# Mutating a minibinder at its interface with CarQ

The starting design is a helical minibinder of 85 residues that rests its first, second and fourth helices against the RNA polymerase sigma factor CarQ, from Planctomycetes bacterium Pan216. All structures and binding effects described here are computed, and none has been measured.

Target sequence: MLAHQFCELYNQHRQSLFAYLYSLVTDRVTAEDLLQETSLVMWREFDQFEPGTNFLAWARQVAFNRVRECRRRRQREGMVFSEEVVRQLADERAKMDRHLQDRWDQFQQCLTKLRDQDAELIDLYYANDATAEEVCQQTGRGIHAIRKAIKRIRRSLFECVGRNLPGRASS

Starting binder sequence: SRVARTLVRELAKASPELRNRFLIFLRIYPSDPEVIYVALQAFKEFSPENRKKVIKQLEKAKEDAADSPELVATFQDIIDRARAL

Folding the sequences together gives this model.
Amino acid sequence: MLAHQFCELYNQHRQSLFAYLYSLVTDRVTAEDLLQETSLVMWREFDQFEPGTNFLAWARQVAFNRVRECRRRRQREGMVFSEEVVRQLADERAKMDRHLQDRWDQFQQCLTKLRDQDAELIDLYYANDATAEEVCQQTGRGIHAIRKAIKRIRRSLFECVGRNLPGRASS
Amino acid sequence: SRVARTLVRELAKASPELRNRFLIFLRIYPSDPEVIYVALQAFKEFSPENRKKVIKQLEKAKEDAADSPELVATFQDIIDRARAL
Repeated sequence: MLAHQFCELYNQHRQSLFAYLYSLVTDRVTAEDLLQETSLVMWREFDQFEPGTNFLAWARQVAFNRVRECRRRRQREGMVFSEEVVRQLADERAKMDRHLQDRWDQFQQCLTKLRDQDAELIDLYYANDATAEEVCQQTGRGIHAIRKAIKRIRRSLFECVGRNLPGRASS
Repeated sequence: SRVARTLVRELAKASPELRNRFLIFLRIYPSDPEVIYVALQAFKEFSPENRKKVIKQLEKAKEDAADSPELVATFQDIIDRARAL
């Protein structure tokens, strides 16, 4: 039964999941509230968890999303922590420190791999603080064509970075 | 984090070139909390003139994302927080 399987897996990892949440926020009460909220979301979405895969990794992803939503709610409600919570997310995700540098480095490498036409377009679109209308003027293209091309370039860069991240390619 | 602080310092002193590369990077990872954090910390160090330029680019990013209410809300949140600095 899914309920029994969930309880068994959750109990095995509950302490690690709390430690993860606490590392992302400074306040123990907030971390306890987030653990409770995370467990409810995990239960509701447990049928989406693929059996035989890493439960803790999935649970941490659910927890991370709850921390982000908590931050957005508190920002909208004028809560004091928004900047500190954002900074703490970055700091408490110390493992992500390596990921940020790796993604930034790969992104810059991927920029050099763009086709000449795409590189020229992205330079025009971003390099001069130009409006979309100004880019249309300079290229002789309609705004829809420009936006479509920029969307394609962004997706290409995202995929290029993903292919070359050290967790997959670096050794 | 050291990498985030290093990026913040480089963006604060940035040539227009590096700022524009970072704006593209933010557009690749528009919901990544580490990338958003770096952006907001760097904005604190910008001159009012440079902050206005970055806000204009974020407004453009929001317009380009009009088909995604979630991205629109994300960029609006970043813009609002940048204006409050």

Helix 2 of the binder lays F22, I24, F25 and I28 on a largely hydrophobic surface that includes the target's W104, F107, Y126 and F158. On one side, helix 1 meets the target's D97 and L100. On the other, helix 4 makes polar contacts with the target's Y125 and R147. Each step introduces one mutation into the reference, the best design so far, and is judged against it.

## The surface around target L100

The first step, E34A in helix 3, leaves predicted affinity about the same. The glutamate lies against target M96 and forms a salt bridge with target R103, whereas alanine only grazes target L100 in a shifted pose. The bridge appears dispensable, perhaps because the binder's D32 also pairs with R103 in the starting design.

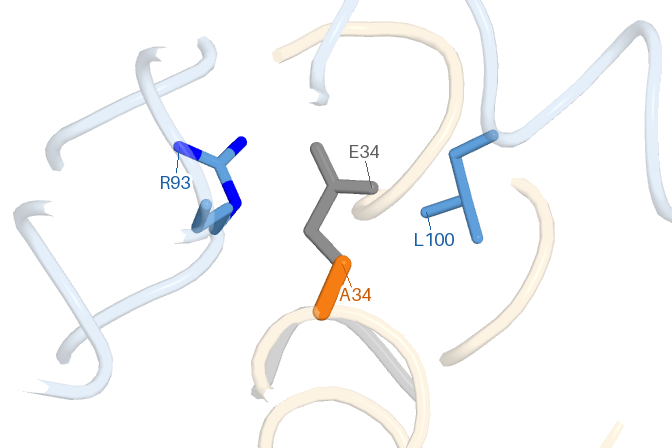
E34A near target R93 and L100, with the old side chain in gray, the new one in orange and target residues in blue. Dashes in these pictures mark polar contacts in a single prediction; some don't hold up in repeat predictions, and the text doesn't count them.

L7F, in helix 1, is level with the reference by the score. Both side chains pack against target L100 and W104, although the pose moves and the binder's I28 loses touch with target R154. The ring finds no new partner, so the starting design remains the reference.

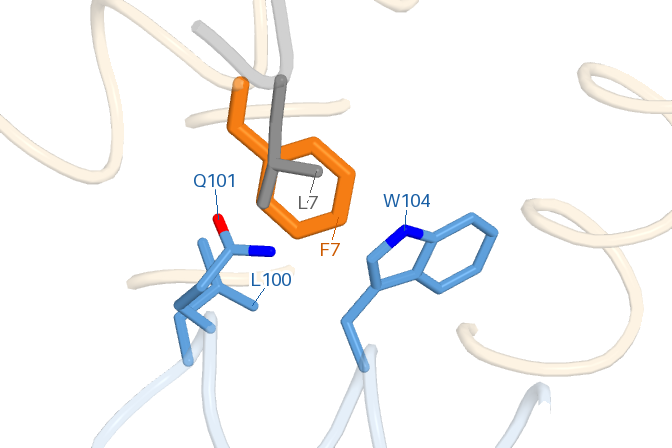
L7F beside target L100, Q101 and W104.

## Helix 4 and the amino terminus

With D64E, the binder is more likely to bind, by the model. The aspartate in helix 4 hydrogen-bonds to target Y125 and pairs with target R147. Glutamate keeps the hydrogen bond, adds packing against Y125 and makes its salt bridge with target R154 instead. Elsewhere, the binder's R2 backbone gains a hydrogen bond to target D97, and its Q57 gains one to the Y125 backbone. The extra methylene probably places the acid more comfortably on this basic patch. D64E becomes the reference.

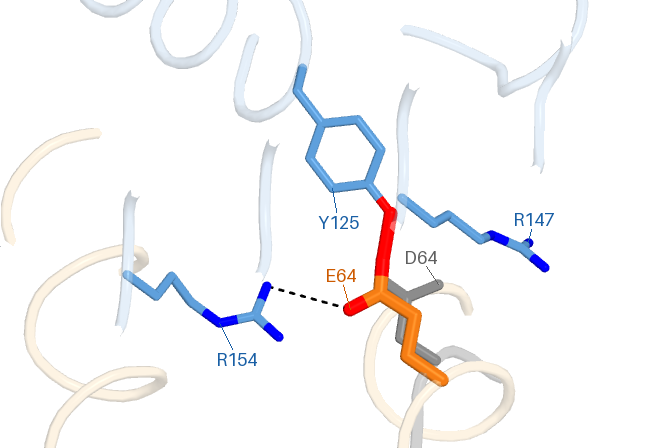
D64E with target Y125, R147 and R154.

S1K makes no appreciable difference to predicted affinity. Serine hydrogen-bonds to target D97, while lysine finds no lasting partner. The two hydrogen bonds just gained by R2 and Q57 disappear, as does the binder's V3 contact with target L100, but its L11 reaches target W104. The terminal hydrogen bonds seem to matter little, and serine stays.

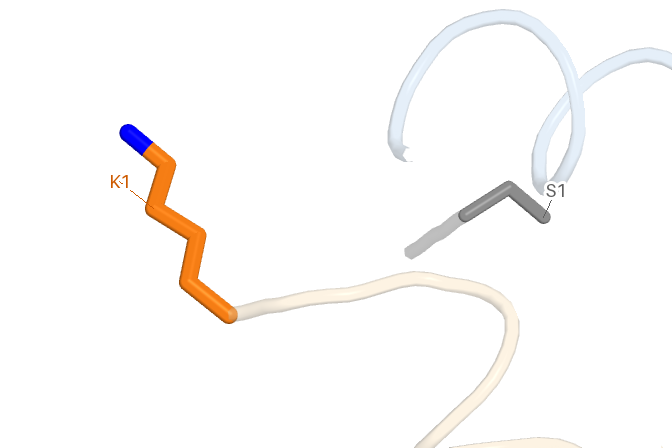
S1K, with no target residue near enough to be drawn.

## Helices 2 and 5

R21I, in helix 2, is far inferior by the score. Arginine packs on target L111 and hydrogen-bonds to target Q108. Isoleucine retains L111 and adds target W104 and F107, but the Q108 bond is gone, the pose shifts, and the binder's first three residues lose their contacts with target D97. A short, branched side chain may seat the helix differently, at a cost that the added hydrophobic contact does not repay.

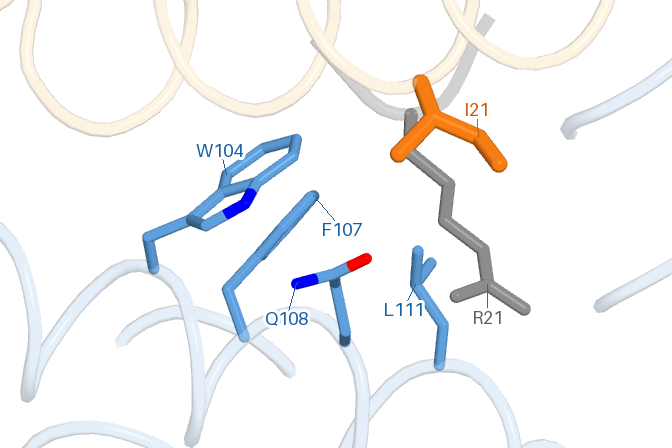
R21I among target W104, F107, Q108 and L111.

After R81K, in helix 5, the binder is about as likely to bind as before, by the model. Neither residue contacts the target consistently. A shift in pose brings the binder's K53 against target D129 and its E64 against target R147, with no evident benefit, and the mutation is dropped.

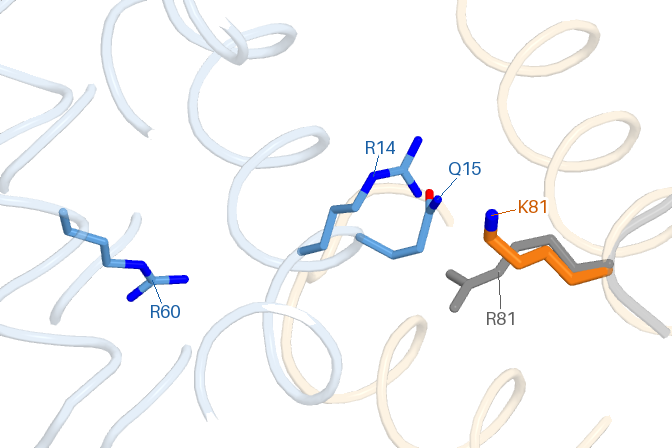
R81K with target R14, Q15 and R60.

Predicted affinity also holds steady with I28V, at the end of helix 2. Valine keeps target R154, L157 and F158 but no longer reaches F107, and in the adjusted pose the binder's E34 leaves target M96. A slightly smaller hydrophobic residue is tolerated here, though the reference keeps isoleucine.

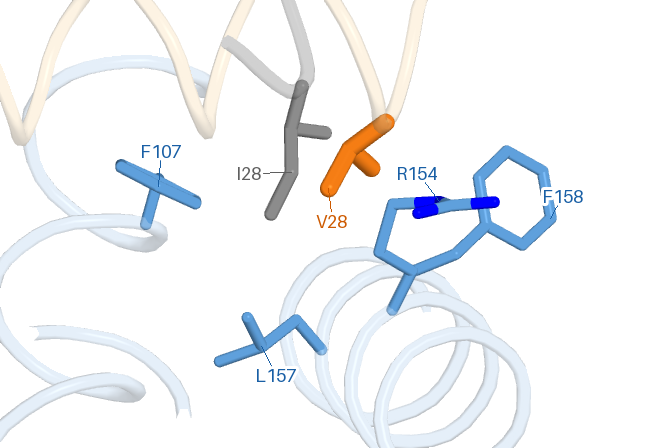
I28V against target F107, R154, L157 and F158.

## The loop after helix 2

Y29E makes the binder much less likely to bind, by the model. Tyrosine packs on target R103 and F158, while glutamate retains only F158 and forms no salt bridge with the arginine. The pose changes and contacts break on both flanks, including those of binder V3 with target L100 and binder E63 with target R147. A carboxylate is probably a poor substitute for a ring beside F158.

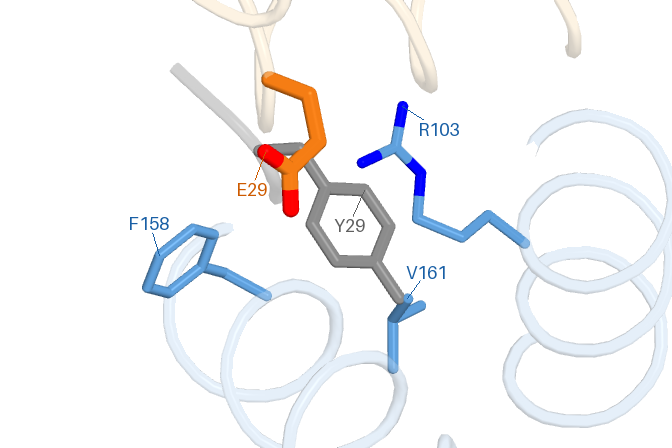
Y29E near target R103, F158 and V161.

For Y29L, too, predicted affinity is much lower. The model cannot place this variant reliably, so there are no new contacts to compare. Taken together, the two substitutions suggest that hydrophobicity alone is insufficient and that the site favors tyrosine's broad, flat ring, a shape suited to both arginine and phenylalanine. Y29 is retained.

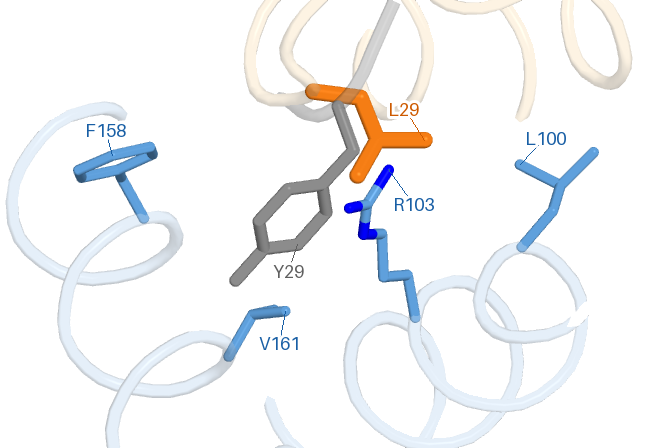
Y29L with target L100, R103, F158 and V161.

## The target's Y125 region and central aromatics

Q57E, in helix 4, is inferior by the score. Glutamine hydrogen-bonds to the backbone of target Y125 and A127 and packs on Y126. Glutamate merely brushes A127, and the binder's R27 also loses Y126. The two side chains are nearly identical in size, which points to chemistry: an amide can donate hydrogen bonds to backbone carbonyls, and a carboxylate cannot.

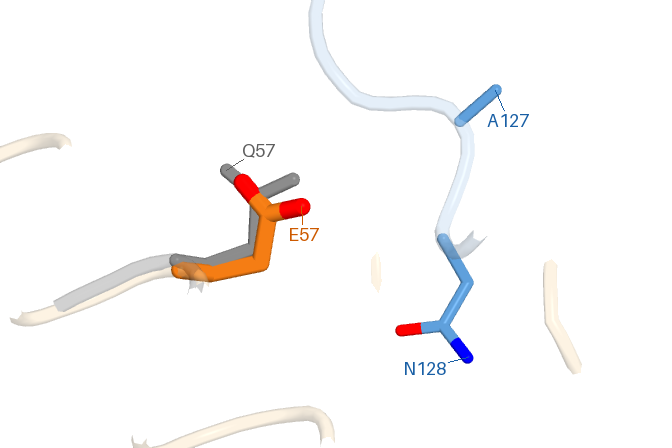
Q57E next to target A127 and N128.

Predicted affinity falls sharply with F25M, in the middle of helix 2. Phenylalanine touches target L100, R103, W104 and F107, and methionine loses L100. The pose also shifts, separating binder E34 from target M96 and binder Q57 from the Y125 backbone. A thin, flexible chain presumably fills this aromatic pocket less well than a rigid ring.

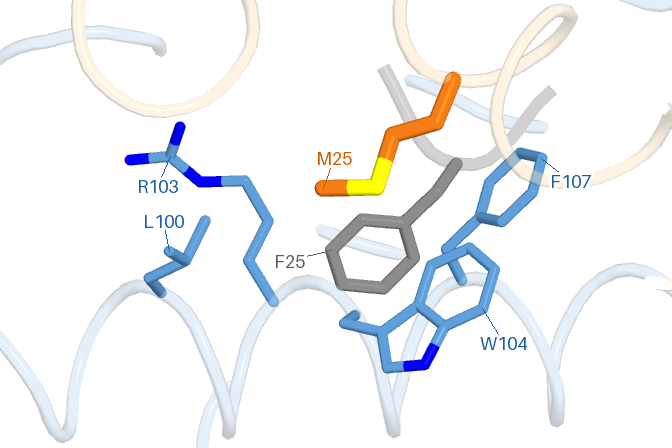
F25M among target L100, R103, W104 and F107.

E64R leaves the binder far less likely to bind, by the model. It removes the glutamate that engages target Y125 and R154, and no dependable pose emerges. Repulsion from target R147 and R154 is a plausible cause, consistent with both acids finding a salt bridge here. The reference keeps E64.

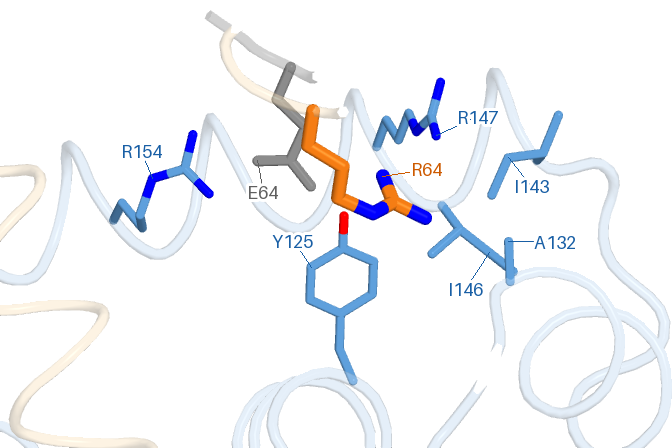
E64R overlaid on the reference pose, near target Y125, R147 and R154.

## Helix 1 and the face of helix 2

A4K, in helix 1, is superior by the score. Alanine only skims target L100, while lysine lies near target R93, a pairing of like charges that would ordinarily be unfavorable. As the pose shifts, binder E64 gains packing on target R147, while the R2 hydrogen bond to D97 and the V3 contact with L100 are lost. These contacts do not readily explain the gain. The reference is now A4K+D64E.

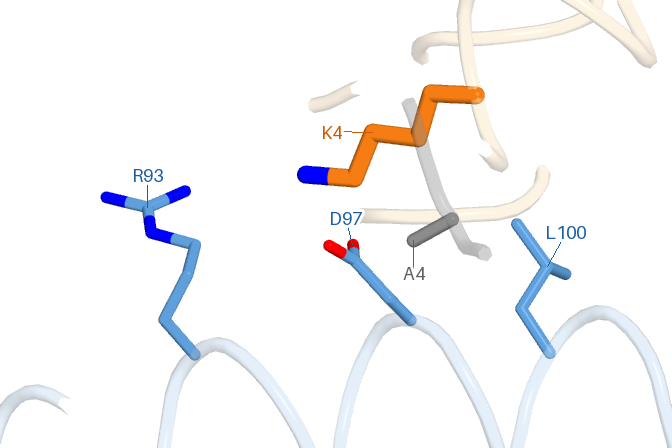
A4K near target R93, D97 and L100.

R21T lowers predicted affinity. In this reference, arginine's only steady contact is with target L111, which threonine exchanges for W104 and F107. The pose moves, breaking the binder's Q57 bond to the target A127 backbone and its E64 packing on R147. The Q108 bond is already absent, so its loss cannot account for both results at position 21. Threonine and isoleucine are both short and β-branched, suggesting that arginine's long, unbranched chain suits this helical site better.

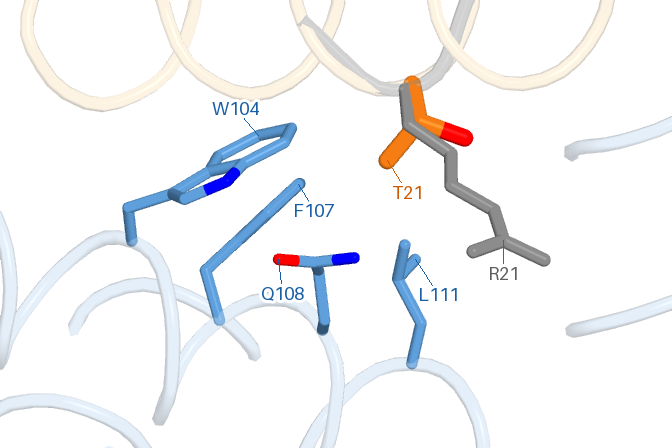
R21T beside target W104, F107, Q108 and L111.

F25W is inferior by the score, and by a wide margin. Tryptophan keeps target L100, W104 and F107 but loses R103, while binder K4 gains contact with L100. Like methionine, it misses one of phenylalanine's partners, which suggests a pocket that selects for shape as well as hydrophobicity. F25 stays.

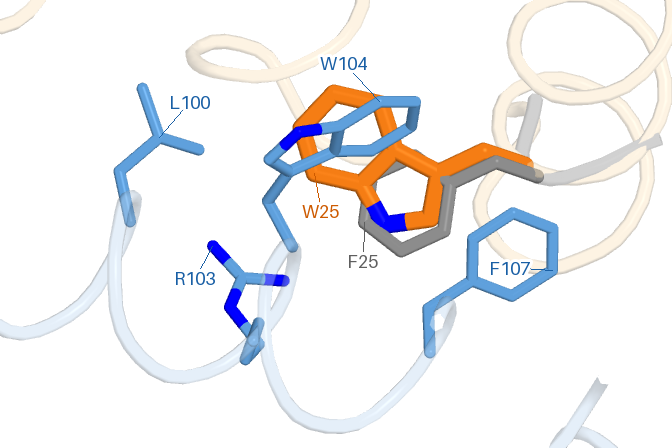
F25W with target L100, R103, W104 and F107.

## Helix 5 and the patch at target I122

With A73N, in helix 5, predicted affinity is essentially unchanged. Neither side chain has a stable contact with the target. The pose shifts and binder K60 gains a hydrogen bond to the target A130 backbone, but the mutation is not carried forward.

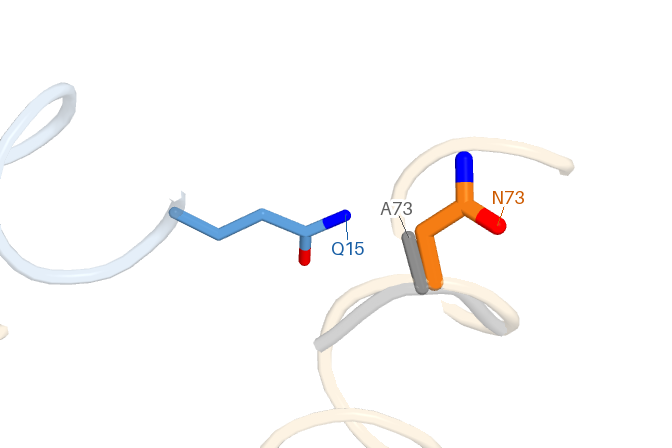
A73N with target Q15.

I24D, in helix 2, makes binding much less likely, by the model. Isoleucine packs against target F107, I122 and Y126, whereas the aspartate variant has no reliable placement. Burying a charge among these side chains probably costs both packing and favorable contact with water.

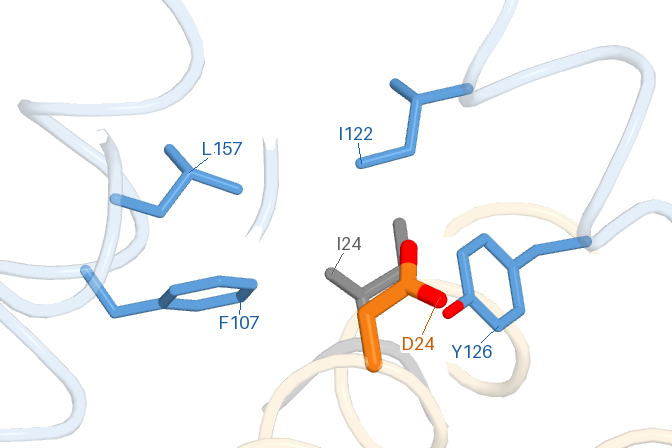
I24D overlaid on the reference pose, among target F107, I122, Y126 and L157.

## What CarQ wants from a binder

The best design is A4K+D64E. Its interface is modelled with confidence, and its predicted affinity is much higher than that of the starting design.

Final binder sequence: SRVKRTLVRELAKASPELRNRFLIFLRIYPSDPEVIYVALQAFKEFSPENRKKVIKQLEKAKEEAADSPELVATFQDIIDRARAL

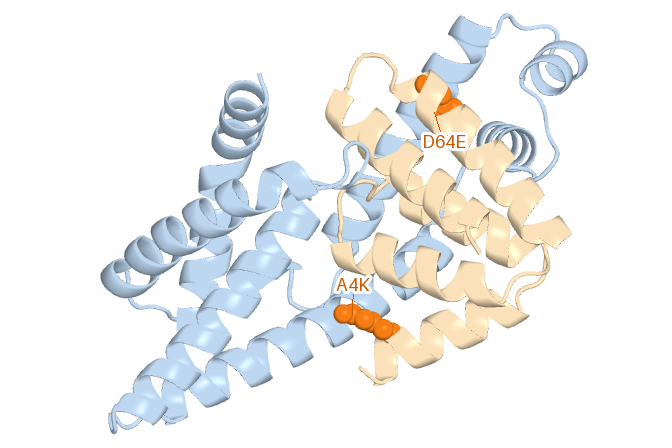
The final complex, with the target in pale blue, the binder in pale orange and the mutated side chains, K4 and E64, as orange spheres.

The predictions favor a closely fitted hydrophobic center: binder I24 against target F107, I122 and Y126, F25 against W104 and its neighbors, and Y29 against R103 and F158. Binder position 28 accepts isoleucine or valine, and position 7 leucine or phenylalanine. Around this center, they favor a long arginine at 21, a hydrogen-bond-donating glutamine at 57, and an acid at 64, preferably glutamate, facing target R147 and R154. Lysine is preferred to alanine at 4 for reasons that remain unclear, while the mutations tried at 1, 34, 73 and 81 matter little.

By the same predictions, a design should avoid acids at 24, 29 and 57, a positive charge at 64, short branched residues at 21, and hydrophobic substitutes of a different shape for the rings at 25 and 29.